Interviewer: The target is a response regulatory domain-containing protein from Microvirga.

Target sequence: MFEDQSTVLLVEDEPLIRLFIAELLEDAGFRVVEAANAAEALVILAAGLNVNVLLTDIDMPFGGSGFELAQKVDKSWPEIEILIMSGRQWPAHGDLPPGAAFLAKPCPNEAIVSHVRSAAERTKRACQSGNAAYPPGEAAAKILPFPKSA

Starting minibinder: PSRAERFRLAFEELLKRVRNYSPEELEERIERLARLYPYADEERKRYVEEALDIYFDEYFRRAAQ

Predicted complex (target, then binder):
């Protein structure tokens, strides 16, 4: 039963990678809304779609960086949990909004699902009681489950 | 939609975009797909290989100009 299905906004410009990740998350029980770039993601959010988790790539050729998207989303939709994927380099701490998490690509299927599930659970806790479900801190440094050799 | 139909649509999108990528974007996407390959199941590996063929065809088409 998925009476309380979490929605992931997936932002990825490569069509095959985007579909691969979308299928992985759908198989894990998430509703996935796809966007090819930051501009599409912002249009979707501005239209009022209820999104729990933003999963975005760090660099996108047609709409600015994933960091810029994450900063805009954090400011305008602070209830959305932000996961940033990167296969190229680690961001500096100041590039991430507070509470954003970082996922190195490529990673095992289980790691992608695990991080998205953890983010979705944090949104549920914040909605249920208004308690701080995610303490402030250096969130980017504590989410590196993927082996560095990948 | 079926998995095969979703991949067909993704390939159609790729074919429309591939000529518009900068040389740097083209190389980056080839690298990202190659890094994805070891984590794909057997069916997805075939789709990744087809996508790499499209990217390499464009890469070499430009090199022949």
């Amino acid at each position: 039963m998925f009476e309380d299905q979490s929605t992931v906004l997936l932002v990825e410009d490569e069509p095959l990678i985007r579909l691969f990740i979308a299928e992985l998350l759908e198989d894990a029980g998430f509703r996935v809304v796809e966007a090819a770039n930051a501009a599409e993601a912002l249009v979707i959010l501005a239209a009022g779609l209820n999104v729990n988790v933003l999963l975005t790539d760090i660099d996108m050729p047609f709409g600015g960086s994933g960091f810029e998207l994450a900063q805009k989303v954090d400011k305008s939709w602070p209830e959305i949990e932000i996961l940033i994927m990167s296969g190229r380099q680690w961001p500096a701490h100041g590039d991430l909004p507070p509470g954003a998490a970082f996922l190195a690509k490529p990673c095992p299927n289980e790691a992608i699902v695990s991080h998205v599930r953890s983010a979705a659970e944090r949104t549920k806790r914040a909605c249920q009681s208004g308690n701080a479900a995610y303490p402030p801190g250096e969130a980017a440094a504590k989410i590196l489950p993927f082996p560095k050799s990948a | 939609p079926s998995r095969a139909e979703r991949f067909r649509l993704a390939f159609e999108e790729l074919l429309k975009r591939v000529r518009n990528y900068s040389p740097e974007e083209l190389e980056e996407r080839i690298e990202r797909l190659a890094r994805l390959y070891p984590y794909a199941d057997e069916e997805r590996k075939r789709y990744v290989e087809e996508a790499l063929d499209i990217y390499f065809d464009e890469y070499f088409r430009r090199a022949a100009q």

Designer: All structures and outcomes here come from computation rather than experiment.

Interviewer: Is A10F with E25I a gain-of-affinity change?

Designer: No, predicted affinity falls, so the starting design remains our template. Binder Ala10, in helix 1, rests against target Pro15 and Leu16, and binder Glu25, in helix 2, against target Pro61. The variant has no reliable pose. Phenylalanine may crowd alanine's spot, but either swap could be responsible.

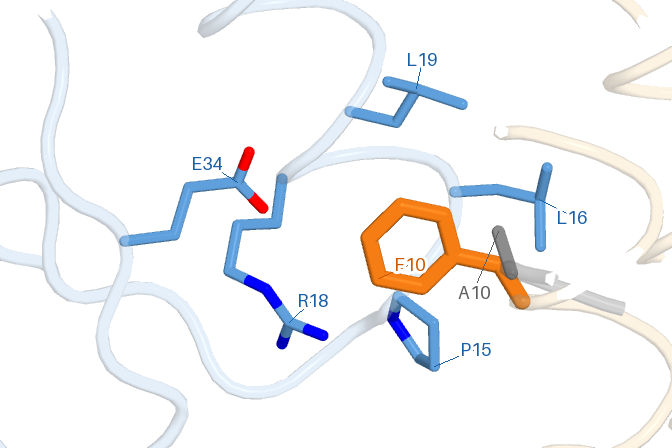
A10F laid onto the template's pose, with the old side chain gray, the new one orange, and target residues including Pro15 and Leu16 blue. The close-ups each come from a single predicted structure, whose polar contacts are dashed; the text counts only contacts that most of the models share.

Interviewer: Do R6F and L14V make the binder less effective?

Designer: Yes, it is predicted to be less effective. In helix 1, binder Arg6 lies against target Leu19 and forms salt bridges with Glu26 and Glu34, while binder Leu14 only grazes the target. Phenylalanine cannot keep those bridges, a plausible cost, though the variant's placement is uncertain.

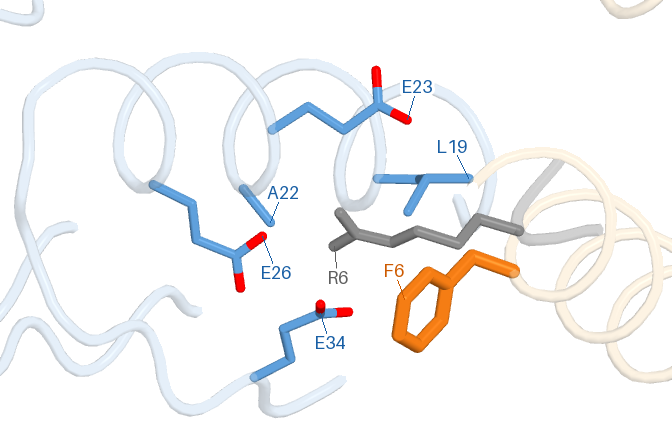
R6F near target Leu19, Glu26 and Glu34.

Interviewer: Is the variant with R6K and E13H stronger or weaker than the template?

Designer: Far weaker, by prediction, with no dependable pose. Binder Glu13, also in helix 1, touches target Pro15 and pairs with Arg18. Histidine gives up that negative charge, while lysine keeps position 6 positive with a shorter reach. This variant alone cannot separate the two effects.

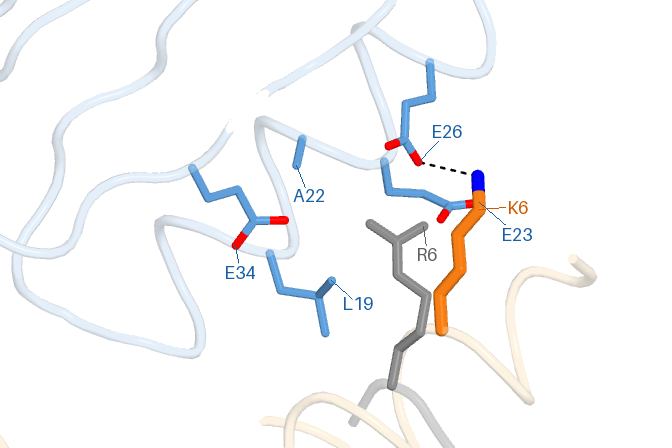
R6K beside target Leu19, Glu26 and Glu34.

Interviewer: Tell me whether R32E leaves binding better or worse.

Designer: Better in the model, and this becomes the template. Binder Arg32, in helix 2, bridges to target Glu12, Asp13 and Asp57 but sits near the positive Lys105. Glutamate pairs with that lysine instead. Turning repulsion into attraction apparently outweighs the lost bridges, and binder Arg3 also gains a bridge to target Asp27.

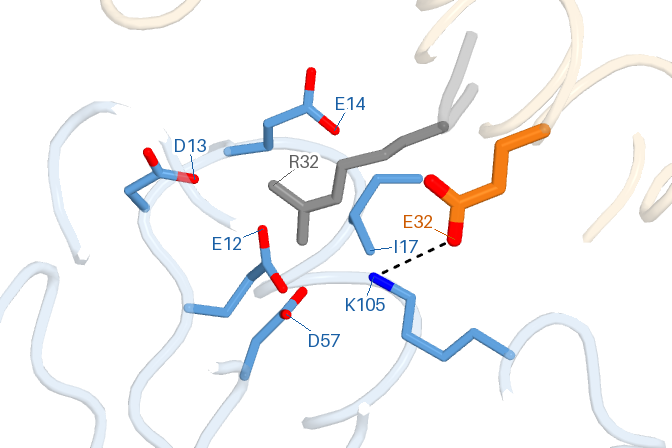
R32E among target Glu12, Asp13, Asp57 and Lys105.

Interviewer: Should I expect E43K with R44L to boost binding?

Designer: No, expect a steep decline. In binder helix 3, position 43 has no lasting target contact either way. Binder Arg44 lies against target Phe20 and Leu24, whereas leucine reaches only Phe20, and some helix 1 packing changes. These modest differences don't fully explain so large a drop.

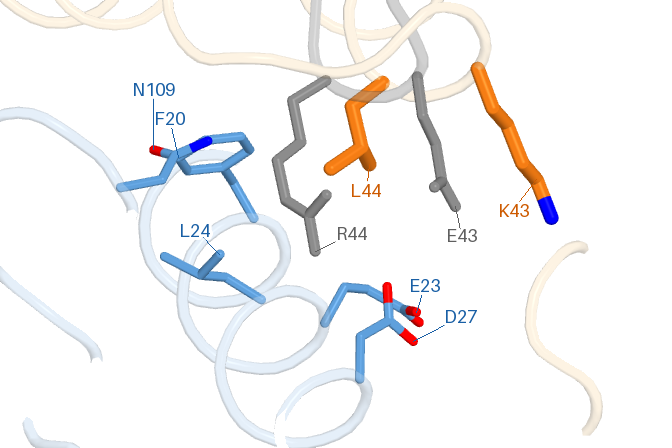
R44L and E43K near target Phe20, Glu23 and Leu24.

Interviewer: How's binding affected by R29Y with Y55R?

Designer: Negatively, the prediction says. Binder Arg29, in helix 2, pairs with target Asp13; tyrosine instead leans on target Glu14 and Ile17. Binder Tyr55, in helix 3, hydrogen-bonds to target Glu14, while arginine finds no stable partner. The pose shifts, and the new packing seemingly fails to replace those polar links.

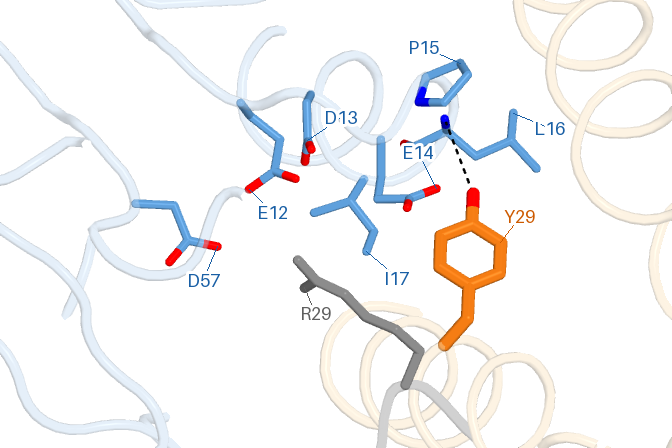
R29Y near target Asp13, Glu14 and Ile17.

Interviewer: Is R3H a gain-of-affinity swap?

Designer: No, predicted affinity is about unchanged, and the template stays. Binder Arg3, early in helix 1, bridges to target Glu23 and Asp27, while histidine merely brushes Glu23. Those bridges may be worth little, or new packing from binder helix 2 may offset their loss.

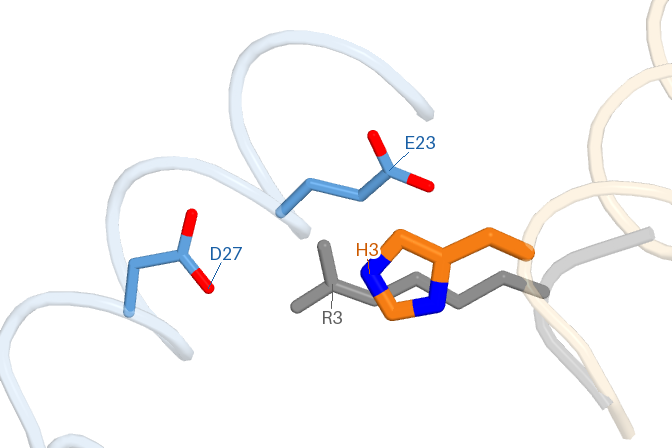
R3H beside target Glu23 and Asp27.

Interviewer: Does E13W render the binder less effective?

Designer: Yes, far less effective in the prediction, and no trustworthy pose emerges. Tryptophan cannot reproduce binder Glu13's salt bridge to target Arg18, and its large ring may fit poorly beside target Pro15.

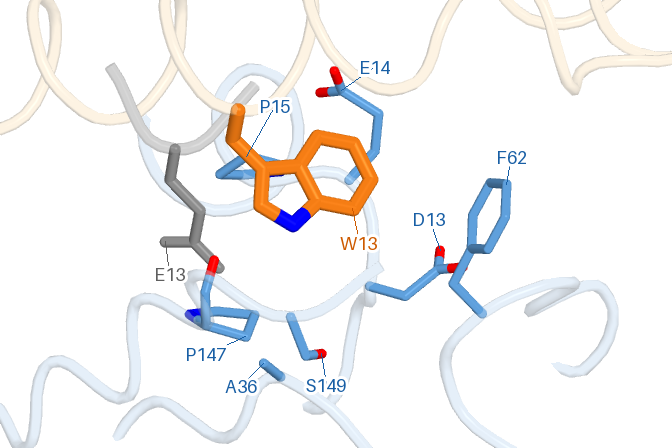
E13W with target residues including Pro15, Ala36 and Phe62.

Interviewer: Is the variant with E13R and R44Y a stronger or weaker binder?

Designer: Much weaker, as modelled. Binder Arg13 still touches target Pro15 but puts a positive charge beside Arg18. Binder Tyr44 stays against target Phe20 and hydrogen-bonds to the backbone of Leu16 and Phe20. I suspect the charge reversal, though the tyrosine may contribute.

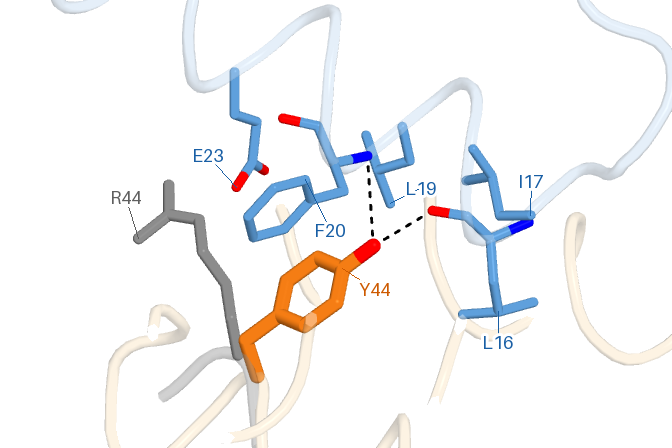
R44Y near target Leu16 and Phe20, with the old binder laid onto the new pose.

Interviewer: Tell me whether F7H with Y47D leaves binding better or worse.

Designer: Neither; predicted binding looks about equal, so the template stands. Binder Phe7 covers target Leu16 and Leu19, while histidine hardly reaches Leu19. In helix 3, binder Tyr47 contacts target Leu19 and Phe20 and hydrogen-bonds to Glu23; aspartate touches Leu16 and Phe20. Neither original ring seems essential, perhaps because binder Phe11 now meets target Leu16.

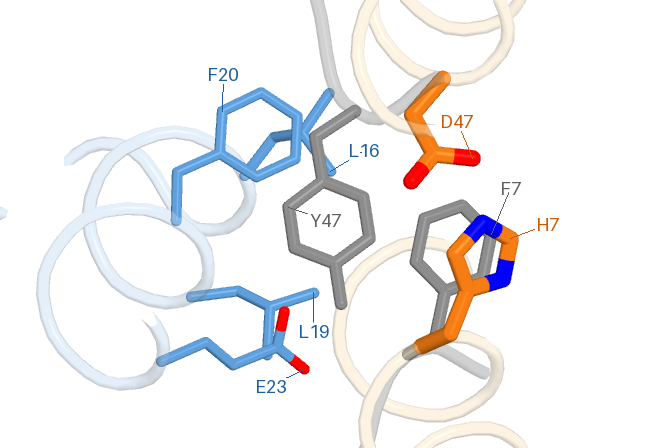
Y47D and F7H near target Leu16, Leu19, Phe20 and Glu23.

Interviewer: Should I expect a boost from Y55W?

Designer: No, expect a large decline. Binder Tyr55 hydrogen-bonds to target Glu14, and with tryptophan the complex has no convincing arrangement. The bulkier ring lacks the hydroxyl, and arginine also misses this contact, so tyrosine's particular reach and geometry probably matter.

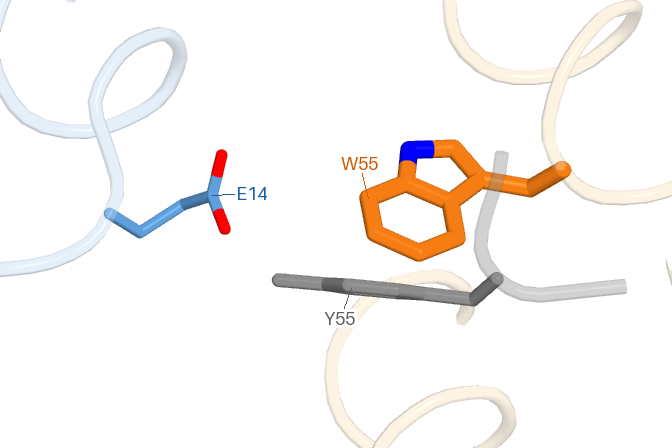
Y55W beside target Glu14.

Interviewer: How's binding affected by E13L?

Designer: Very negatively, according to the model. Leucine keeps the contact with target Pro15 but loses the bridge to Arg18. The pose moves, and binder Arg3 loses its bridge to target Asp27. Packing alone seems insufficient at binder position 13, which points to glutamate's charge.

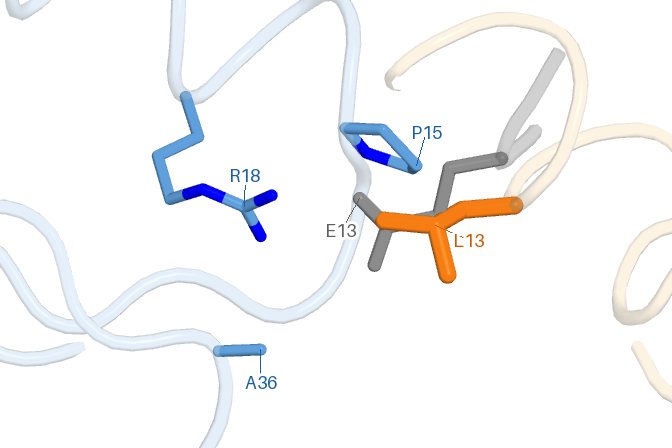
E13L near target Pro15, Arg18 and Ala36.

Interviewer: Is R29E with A51G a gain-of-affinity change?

Designer: No, it reduces computed affinity. Binder Glu29 touches target Glu14 and Phe62 but faces Asp13 with a like charge where arginine makes a bridge. In helix 3, glycine gives up most of binder Ala51's contact with target Leu16 and may loosen the helix. Either could hurt.

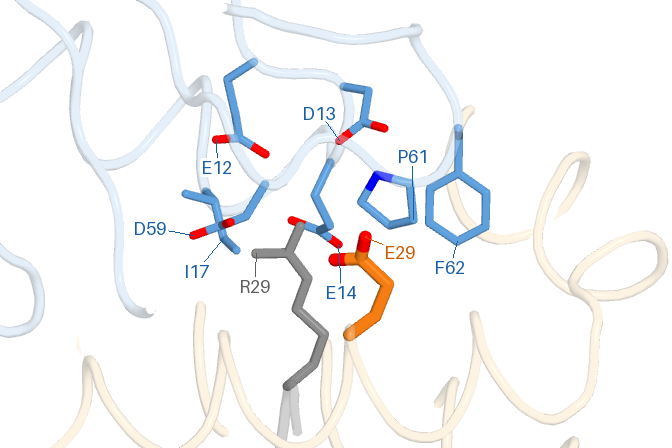
R29E near target Asp13, Glu14 and Phe62.

Interviewer: Do L14S and N20Y make the binder less effective?

Designer: No, it is predicted to be more effective, and both swaps join the template. Like the leucine, binder Ser14 touches target Pro15 and Leu16, but it adds a hydrogen bond to Glu14. Late in helix 1, binder Tyr20 meets target Phe62, where asparagine has no consistent partner. Either gain might account for the result, which comes with a shifted pose and despite binder Glu13 losing its bridge.

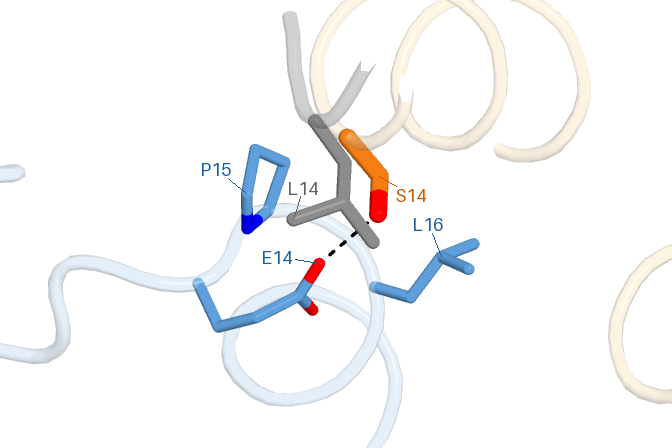
L14S beside target Glu14, Pro15 and Leu16.

Interviewer: Is the variant with R6K and E25A stronger or weaker than this template?

Designer: Neither; it is modelled about on par and isn't kept. Binder Lys6 stays on target Leu19 without the bridges to Glu26 and Glu34, and binder Ala25 only skims target Pro61. Binder Arg29 gains a bridge to target Asp57, possibly compensating. So Arg6's bridges look dispensable here, which casts suspicion on E13H in the earlier pairing with R6K.

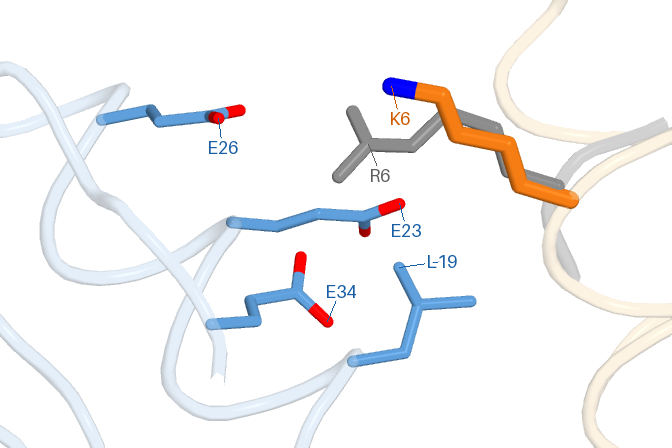
R6K near target Leu19, Glu26 and Glu34.

Interviewer: Tell me whether F11V with L36Q leaves binding better or worse.

Designer: Far better, by prediction, making this the template. In helix 1, binder Val11 keeps phenylalanine's contact with target Leu16 using less bulk. In helix 2, binder Leu36 presses on target Ile17 and Phe20, whereas glutamine just grazes Ile17, Lys105 and Pro106. The pose shifts: binder Glu13 regains target Arg18, binder Arg29 meets target Pro61, and binder Tyr39 meets target Pro106. This reseating may explain the gain, but neither swap can be credited alone.

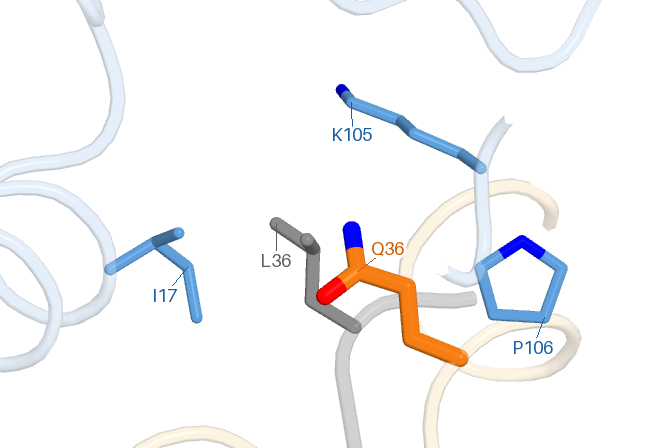
L36Q near target Ile17, Lys105 and Pro106, with the old binder laid onto the new pose.

Interviewer: Which design is best overall?

Designer: The one carrying F11V, L14S, N20Y, R32E and L36Q. It is predicted to bind far better than the start, with a confidently modelled interface, although binder Tyr20 is no longer among its contacts.

Final sequence: PSRAERFRLAVEESLKRVRYYSPEELEERIEELARQYPYADEERKRYVEEALDIYFDEYFRRAAQ

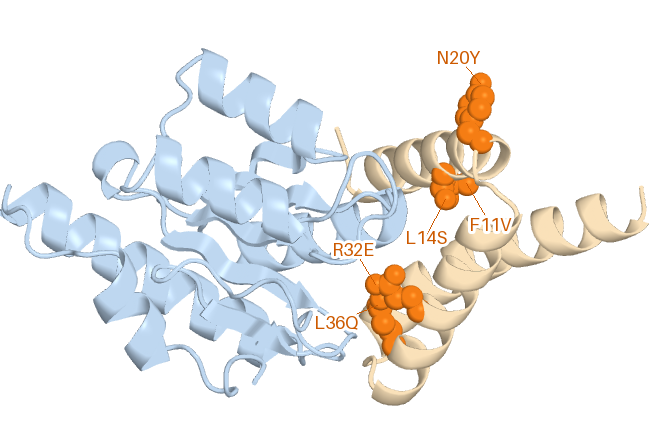
The final complex, with the target pale blue, the binder pale orange, and side chains that differ from the start as orange spheres.

Interviewer: What does this target want from a binder?

Designer: The predictions favor matched charges: binder Glu13 facing target Arg18, binder Glu32 facing target Lys105 despite acidic neighbors, and probably binder Arg29 facing target Asp13. They also favor hydroxyls that reach target Glu14, from binder Tyr55 and perhaps Ser14. Around target Leu16, they favor compact nonpolar side chains at binder positions 10, 11 and 51, though that evidence comes from paired swaps, as does the case for binder Gln36 and for binder Arg44 against target Phe20.

Binder positions 3, 7 and 47 appear more forgiving, as do 6 and 25 with lysine and alanine. The predictions argue against removing the acid at binder position 13 or placing tryptophan at 55 and, less certainly, against an acid at 29, a bulky ring at 10 or glycine at 51.